# Side-chain swaps in a minibinder against a bacterial YlxR domain-containing protein

The target, a bacterial YlxR domain-containing protein: MSTTSRRTCVGCRAVTSPDQLVRVTTESTAAGPRVVVDLRRQLGGRGAWVHATPRCVDLAIRKRAFNRSFRTAVSAQGLMEQLRVLLPVQEHEHQESESEDHGKPMSAGR

The starting minibinder, 63 residues long: GPSEEEQNLQFWKFLAEEAGEEISLEDAKEFREYLQKVPGDDISEEEFDKILKDFLKKVRARQ

Co-folded model of the target and the binder:
């Protein structure tokens, strides 16, 4: 019980293992703080957890979940591009859930 | 920067207006600082709504 981690996707609100989600945090930019992906979970500060899918990212943005999690107004601009670049191509890139051959069932969600 | 701070405060002021209460930027700053003290990473929509509504009652009471 105490050793079992649970995190809530701030988009869809599903409670699940951290392995199913991506941690994001904030980074200062010239335009103010923005949401950045923290794949290695090494960045400091508050984190939020989200399925790495357009659906959950859009839900989080529409519901202002990142603003709540970070206690400040933040930009999620470019978050899906970060996820696309940082997470390898899905192992099912040509087919839906047919096989694990491609070895990339990342938190990008499918 | 000053534009980042203003954007941040205007955001909280806008949320208060959606909840039916106009507040000053000074009140918005107070609300933001209270939120910074809430422990943990995630604040659920329900918990946030309660925090905001309780804050707005305090603002209304001191007008």
């Amino acid at each position: 019980m105490s050793t079992t981690s649970r995190r809530t996707c701030v988009g869809c609100r599903a409670v699940t293992s951290p392995d199913q989600l991506v941690r994001v945090t904030t980074e200062s930019t010239a335009a103010g703080p923005r949401v950045v992906v923290d794949l290695r979970r090494q960045l400091g500060g508050r984190g939020a957890w989200v399925h790495a899918t357009p659906r959950c990212v859009d839900l989080a943005i529409r519901k202002r979940a990142f603003n709540r999690s970070f206690r400040t107004a933040v930009s999620a601009q470019g978050l899906m591009e970060q996820l696309r670049v940082l997470l390898p191509v899905q192992e099912h890139e040509h087919q839906e859930s047919e096989s694990e051959d491609h070895g990339k069932p990342m938190s990008a969600g499918r | 920067g000053p534009s980042e701070e203003e954007q941040n405060l205007q955001f909280w002021k806008f949320l208060a207006e959606e909840a039916g209460e106009e507040i000053s930027l000074e009140d918005a700053k107070e609300f933001r600082e209270y939120l910074q003290k809430v422990p943990g990473d995630d604040i659920s929509e329900e918990e946030f709504d309660k925090i905001l509504k309780d804050f707005l009652k305090k603002v209304r009471a001191r007008q």

The site was rich in arginine. Binder helix 1 lay against target Gly32, Arg64, Asn67 and the stretch from Arg71 to Ala73. The end of helix 2 and the following loop gathered around target Arg71, also reaching Arg13 and Arg46, while helix 3 met target Arg68.

Every effect reported here rests on a prediction, with structures and outcomes alike computed rather than measured. Each step made one or more swaps in the parent sequence, meaning the best binder up to that point.

## Step 1: F11T/F14S

In binder helix 1, Phe11 rested on target Arg64, Asn67 and Ala73, and Phe14 only grazed Arg64. Next to the parent sequence, the F11T/F14S variant was predicted to bind better, and both swaps were kept.

Thr11 touched only Ala73 and Ser14 had no lasting contact. Binder Glu4 picked up target Ala31, while binder Gln36 lost a hydrogen bond to target Arg46. Smaller side chains may have let the helix settle more comfortably, though neither swap could be credited alone.

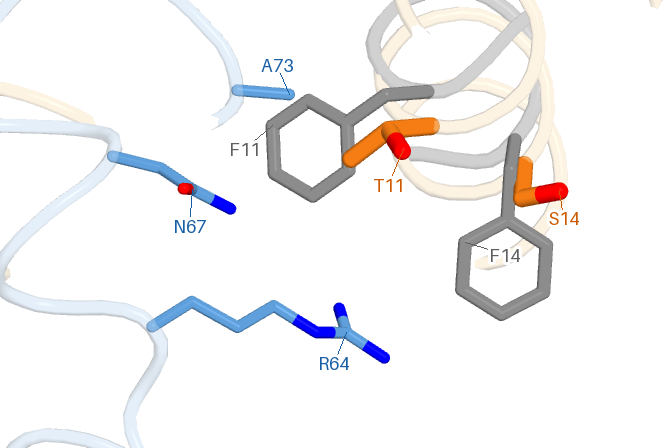
F11T/F14S, with old side chains in gray, new ones in orange, and target Arg64, Asn67 and Ala73 in blue. Dashes in these pictures mark polar contacts in a single prediction; the discussion ignores those that don't recur across predictions.

## Step 2: E18N/L35F

Glu18 in binder helix 1 formed a salt bridge with target Arg64. Leu35 in helix 2 lay against target Arg71 and hydrogen-bonded to it through the backbone. With E18N/L35F introduced, the predicted verdict for binding was a large impairment.

Asn18 hardly reached Arg64, and Phe35 touched target Arg68 and Arg71 but lacked the backbone bond. The lost charge, the bulky ring or both could have been responsible.

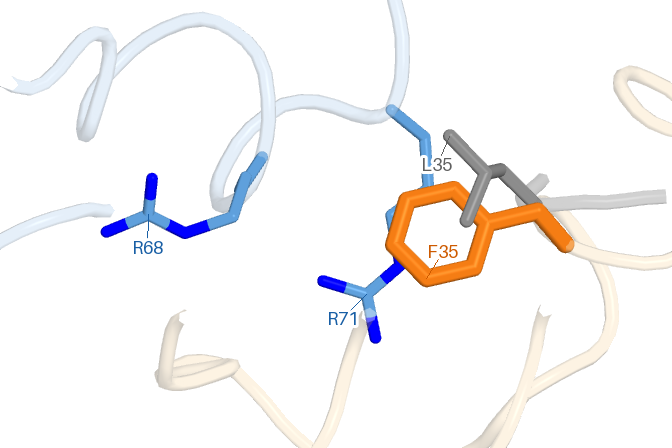
L35F beside target Arg68 and Arg71.

## Step 3: N8S/D42E

Asn8 in binder helix 1 hydrogen-bonded to target Thr72 and the backbone of Ala73, and also leaned on Ala73. Asp42 in the binder loop made a salt bridge with target Arg13. For the N8S/D42E variant, computed binding was far weaker than that of the parent sequence.

No reliable placement emerged. Serine may have been too short to span both partners, or the longer glutamate may have misplaced its charge.

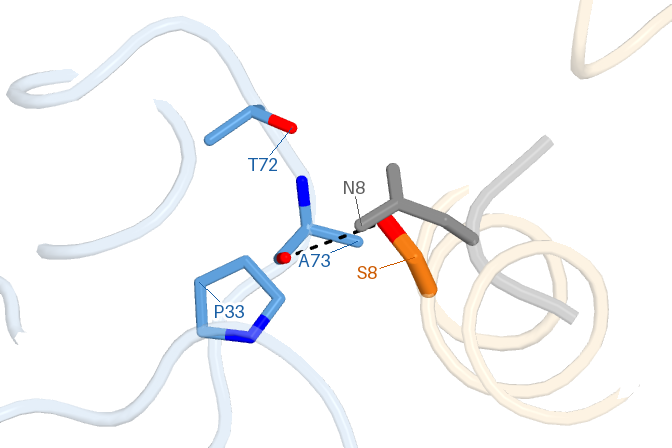
N8S with target Pro33, Thr72 and Ala73.

## Step 4: N8G

This swap removed the side chain of binder Asn8, which bridged target Thr72 and Ala73. The prediction flagged N8G as probably much looser than the parent sequence.

The binder's position became uncertain, and this time the loss traced to one residue. Glycine has no amide side chain for those hydrogen bonds and tends to destabilize helices, so both effects plausibly contributed.

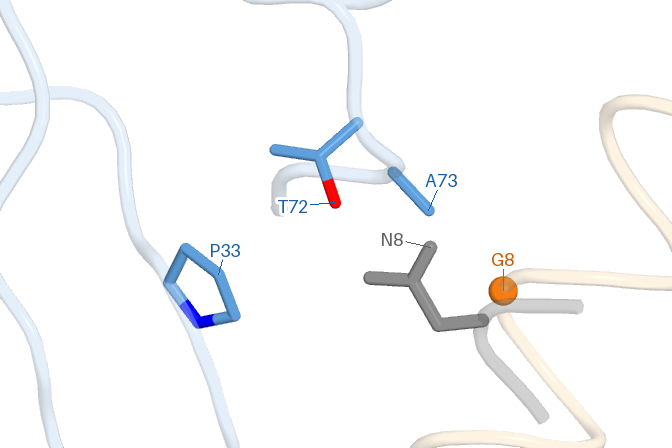
N8G near target Pro33, Thr72 and Ala73.

## Step 5: T11F/L35Y

Binder Thr11, which touched target Ala73, went back to phenylalanine, and binder Leu35, against target Arg71, became tyrosine. Introduced into this binder, T11F/L35Y was a major setback for predicted binding.

Phe11 regained its original contacts. Tyr35 kept those with Arg71, touched target Arg68 and bonded to its backbone. However, binder Asp41 lost its bond to Arg71, binder Ile43 its packing there, and binder Arg32 its contact with target Thr72. The rings may have won their contacts by disturbing the surrounding fit.

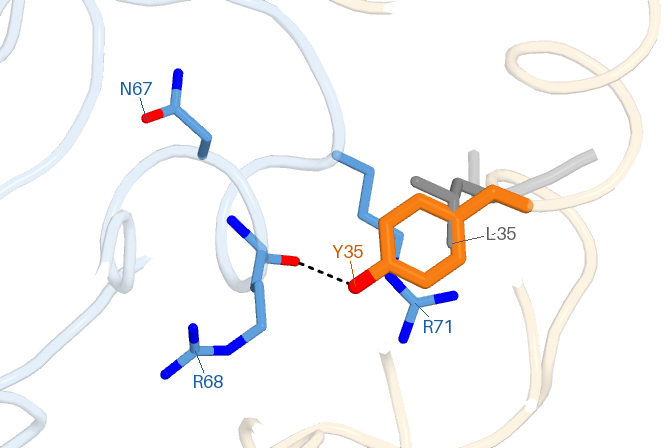
L35Y among target Asn67, Arg68 and Arg71.

## Step 6: L35M

Binder Leu35, with its packing and backbone bond to target Arg71, became the unbranched, more flexible methionine. Next to the parent sequence, the L35M variant was modelled as binding far worse.

Met35 still touched Arg71, but the backbone bond was gone. Binder Trp12 moved from target Asn67 to Arg71, and binder Glu45 left target Arg68. Hydrophobicity alone was apparently not enough, which suggested that leucine's shape mattered.

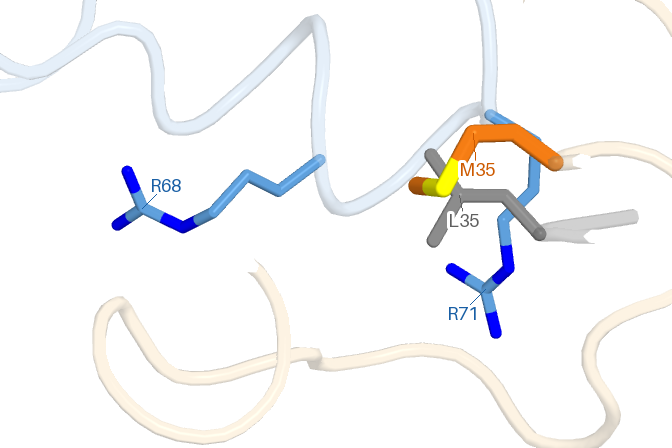
L35M alongside target Arg68 and Arg71.

## Step 7: E4D/L25K

Glu4, near the start of binder helix 1, rested on target Ala31, while Leu25 in helix 2 had no regular target contact. Once E4D/L25K was introduced, the computed verdict was severely impaired binding.

The complex was too uncertain for contacts to be read. Aspartate has less reach and suits helices less well than glutamate, and lysine might have upset the binder's own packing, but these remained guesses.

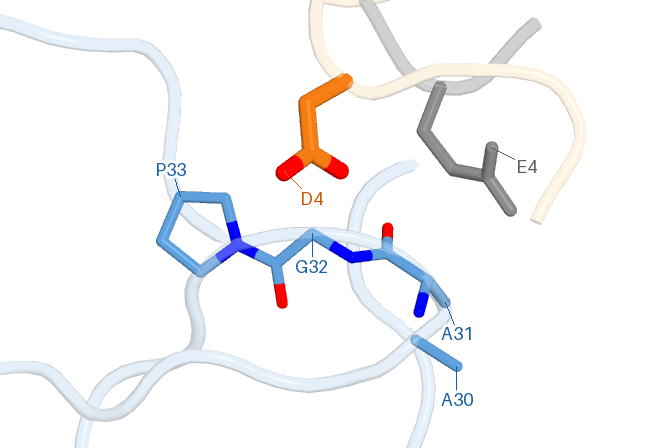
E4D, overlaid on the parent pose, with target Ala30, Ala31, Gly32 and Pro33.

## Step 8: T11K/L35R

Binder Thr11 and Leu35 sat against target Ala73 and Arg71, respectively. For the T11K/L35R variant, expected binding was much weaker than that of the parent sequence.

No trustworthy binding mode appeared. Both swaps brought long, positively charged side chains toward an arginine-rich surface, so repulsion and crowding were reasonable suspects.

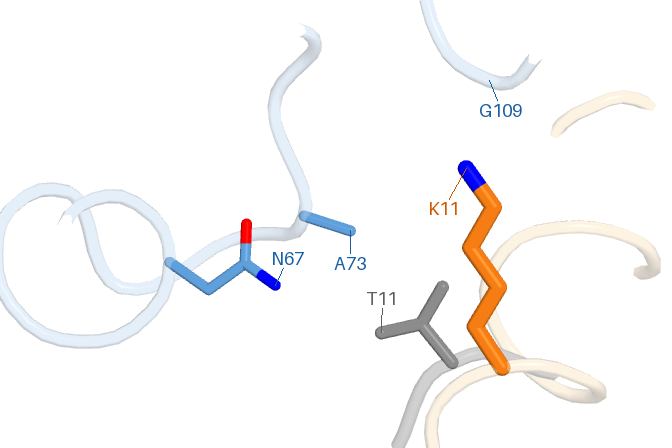
T11K, superimposed on the parent pose, with target Asn67, Ala73 and Gly109.

## Step 9: R32S/Q36R

In binder helix 2, Arg32 leaned on target Thr72. Binder Gln36 lay against target Arg71, bonded to that residue's backbone, and used its own backbone to bond to target Arg46. R32S/Q36R was flagged in the prediction as probably far looser than the parent sequence.

The variant could not be placed with confidence. Arg36 may have been repelled by the two target arginines, although losing the Thr72 contact could also have mattered.

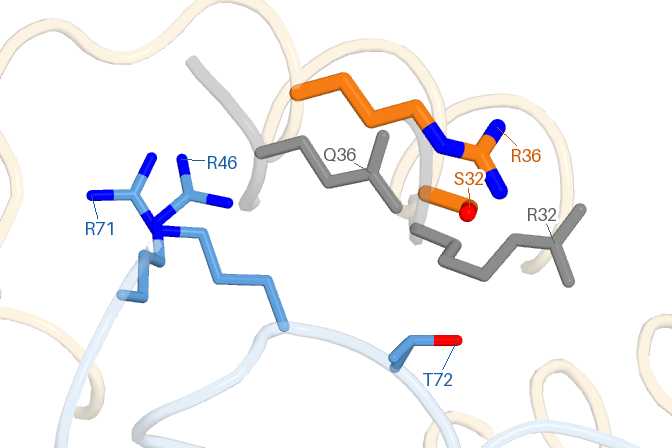
R32S/Q36R with target Arg46, Arg71 and Thr72.

## Step 10: Q36D/D41Q

Binder Gln36 engaged target Arg46 and Arg71, and Asp41 in the binder loop bonded to Arg71 through its backbone. In this binder, Q36D/D41Q was a large setback for modelled binding.

There was no dependable structure to inspect. Aspartate might have been too short to replace glutamine, while D41Q removed a negative charge near the target's arginines.

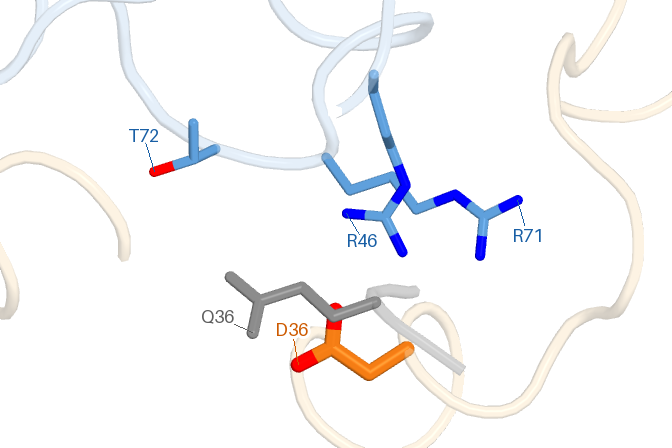
Q36D near target Arg46, Arg71 and Thr72.

## Step 11: L35I

Binder Leu35, nestled against target Arg71, was exchanged for its isomer. Next to the parent sequence, the L35I variant was predicted to bind much worse.

Its docking was left unresolved. Isoleucine is the same size but branches closer to the backbone, so the result again pointed to a need for leucine's particular shape.

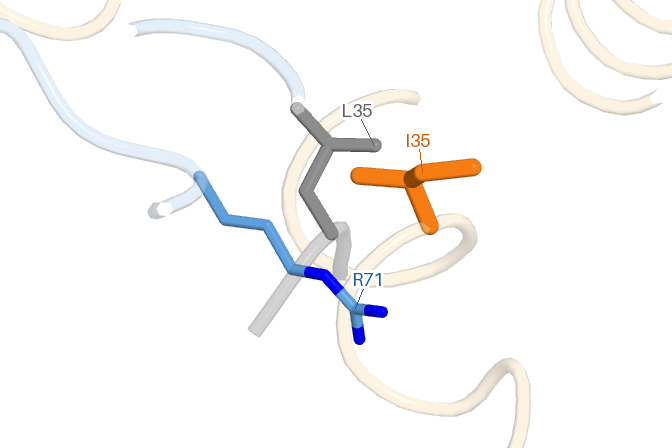
L35I beside target Arg71.

## Step 12: E4Q/G40A

Binder Glu4 touched target Ala31, and the backbone of binder Gly40, in the loop, bonded to target Arg71. With E4Q/G40A in place, the predicted verdict for binding was a heavy impairment.

No convincing arrangement was found. Glycine allows backbone angles that alanine disfavors, so the loop may have been strained. Removing the charge at position 4 was another possible cause.

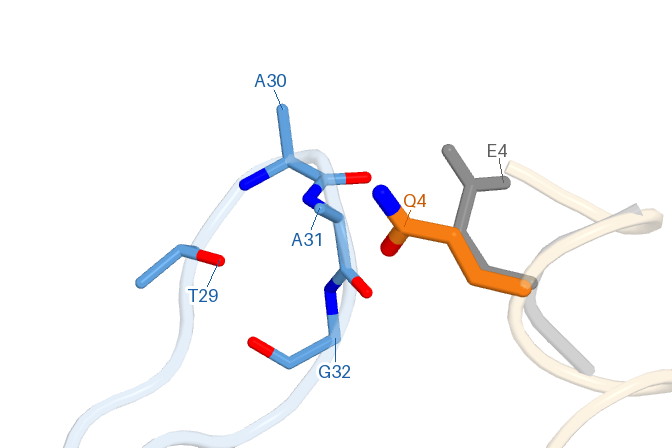
E4Q, laid over the parent pose, with target Thr29, Ala30, Ala31 and Gly32.

## Step 13: R32A/Q36R

Binder Arg32, on target Thr72, became alanine, and binder Gln36, by target Arg46 and Arg71, became arginine. For this variant, computed binding was far weaker than that of the parent sequence.

The placement was again unreliable. Helix-friendly alanine did not rescue the pairing seen in step 9, but both variants removed Arg32 and added Arg36, so the blame could not be divided.

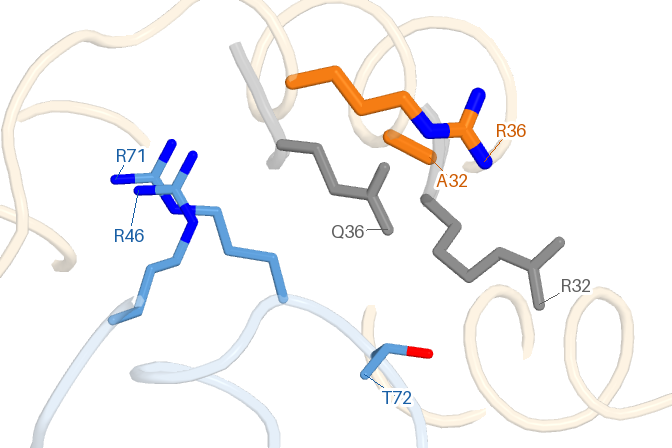
R32A/Q36R with target Arg46, Arg71 and Thr72.

## Step 14: E18Y

Binder Glu18, the salt-bridge partner of target Arg64, became tyrosine. The prediction flagged E18Y as probably looser than the parent sequence.

Tyr18 lay against Arg64, and binder Ile43 gained contact with target Arg68. Along helix 1, Glu4 left target Ala31, Asn8 lost its bond to the backbone of target Ala73, and Trp12 traded target Asn67 for Arg71. Ring packing seemed a poor substitute for the charge pair.

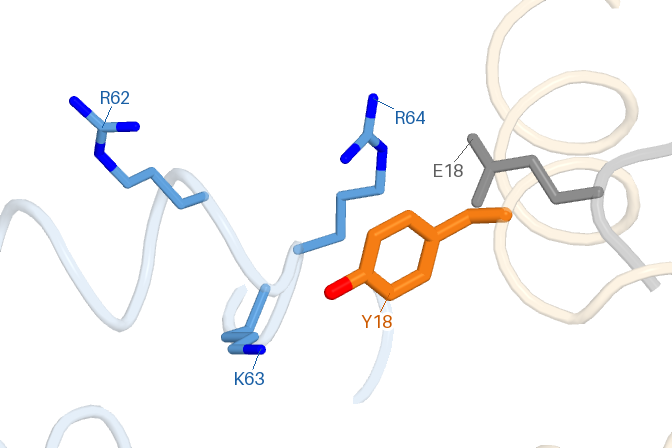
E18Y, with the parent binder overlaid on the new pose, near target Arg62, Lys63 and Arg64.

## Step 15: Q7R/L15M

In binder helix 1, Gln7 had no persistent target contact and Leu15 just brushed target Arg64. Introduced into this binder, Q7R/L15M was an improvement for predicted binding, and both swaps joined the parent sequence.

Met15 settled against target Arg64 and Asn67, while Arg7 only skimmed target Ala31. Binder Ser14 gained a hydrogen bond to Arg64, and binder Trp12 and Ile43 gained packing against target Arg71 and Arg68, respectively. Methionine's longer reach was a plausible explanation, but it was never tested without Arg7.

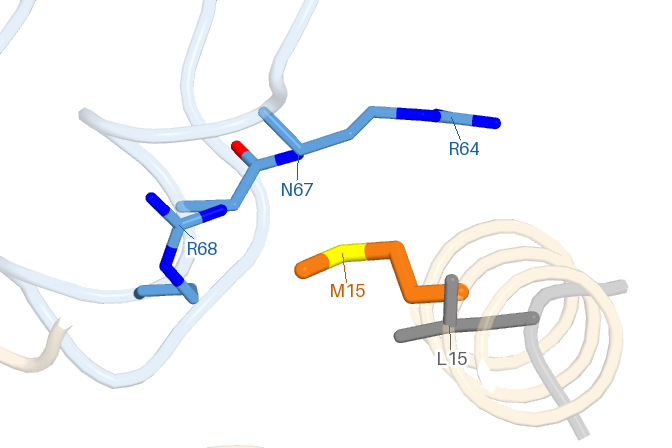
L15M with target Arg64, Asn67 and Arg68.

## Step 16: Q36E

In the new parent, binder Gln36 rested on target Arg71 and made a backbone bond to target Arg46. Next to the parent sequence, the Q36E variant was expected to bind about equally well, and it was not kept.

Glu36 preserved both contacts and added a salt bridge to Arg46. Binder Asp41 also reached Arg46, while binder Glu4 left target Ala31. The cost of stripping water from the charges may have offset the new bridge.

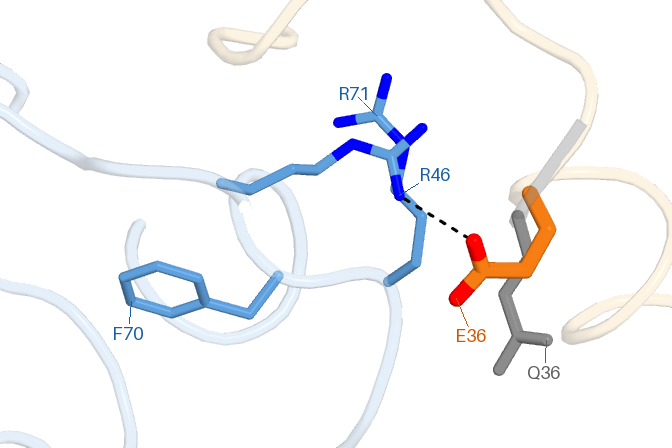
Q36E near target Arg46, Phe70 and Arg71.

## Step 17: T11L/L35E

Binder Thr11, on target Ala73, became leucine, and binder Leu35, on target Arg71, became glutamate. When T11L/L35E was introduced, the computed verdict for binding was a large impairment.

No credible pose resulted. An acid beside an arginine can look attractive, but glutamate probably could not reproduce leucine's nonpolar fit. Extra bulk at position 11 may have contributed too.

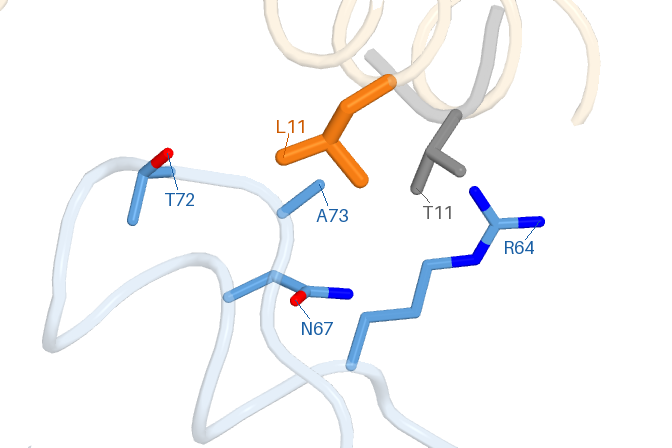
T11L with target Arg64, Asn67, Thr72 and Ala73.

## Step 18: Q36E/V38W

Binder Gln36 contacted target Arg46 and Arg71, and Val38 in the binder loop bonded to both through its backbone. For the Q36E/V38W variant, predicted binding was roughly on par with that of the parent sequence, which stayed in place.

Glu36 again paired with Arg46. Trp38 kept only the bond to Arg71, and binder Trp12 lost contact with target Asn67. Position 38 probably tolerated the large ring because it worked mainly through its backbone.

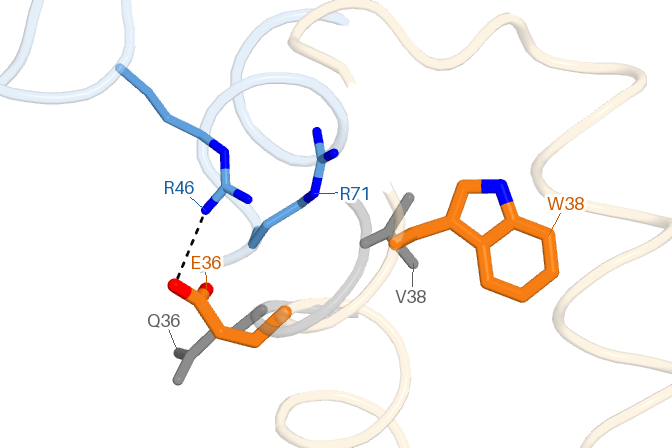
Q36E/V38W beside target Arg46 and Arg71.

## Step 19: D49A

Asp49 in binder helix 3 made no sustained contact with the target. D49A was flagged in the prediction as probably tighter than the parent sequence, and it was kept.

Ala49 had no steady contact either, although binder Asp41 gained packing against target Arg46. The contacts did not clearly explain the gain. Alanine's preference for helices might have steadied helix 3 and the loop before it.

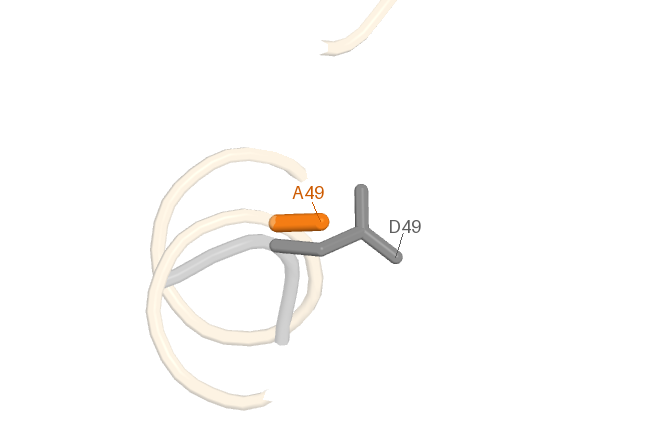
D49A, with no target residue near enough to be drawn.

## The final design and what the target wants

The best design carried Q7R/F11T/F14S/L15M/D49A. Its interface was modelled with confidence, and it was predicted to bind far better than the starting binder.

The final sequence: GPSEEERNLQTWKSMAEEAGEEISLEDAKEFREYLQKVPGDDISEEEFAKILKDFLKKVRARQ

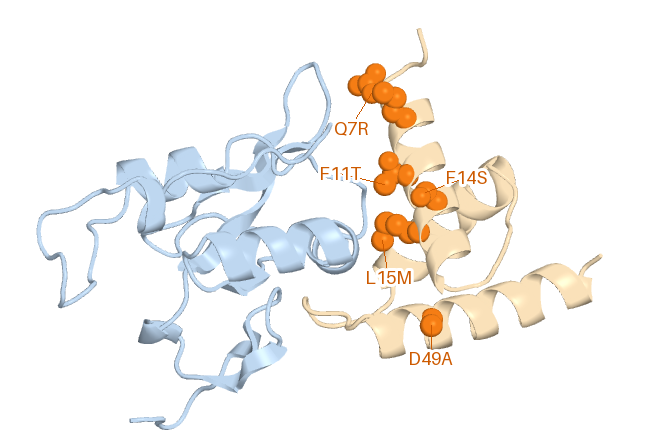
The whole final complex, with the target in pale blue, the binder in pale orange, and side chains that differ from the start as orange spheres.

The predictions favored a close fit around target Arg71, built from binder Trp12, Leu35, Gln36 and Ile43 and the loop backbone at Val38, Gly40 and Asp41. Position 35 wanted leucine, since even methionine or isoleucine alone was very costly. Position 36 accepted glutamine or glutamate, and position 38 tolerated tryptophan alongside Glu36. Nearby, binder Asp42 paired with target Arg13, and binder Ile43, Glu45 and Phe48 covered target Arg68, though those three, like Trp12, were never varied.

Along binder helix 1, the predictions favored the Asn8 amide for target Thr72 and Ala73, and the Glu18 acid for target Arg64. The small polar residues Thr11 and Ser14 helped as a pair, as did Arg7 and Met15. Away from the interface, alanine was preferred to aspartate at position 49.

The predictions argued against replacing Leu35, trimming Asn8 or giving up the charge of Glu18. On the weaker evidence of paired swaps, they also disfavored positive charges at positions 11, 35 and 36, and changes to binder Glu4, Arg32 or the loop from Gly40 to Asp42. Extra aromatic contacts or a new salt bridge did not guarantee a predicted gain, and preserving the fit around the target's arginines appeared to matter more.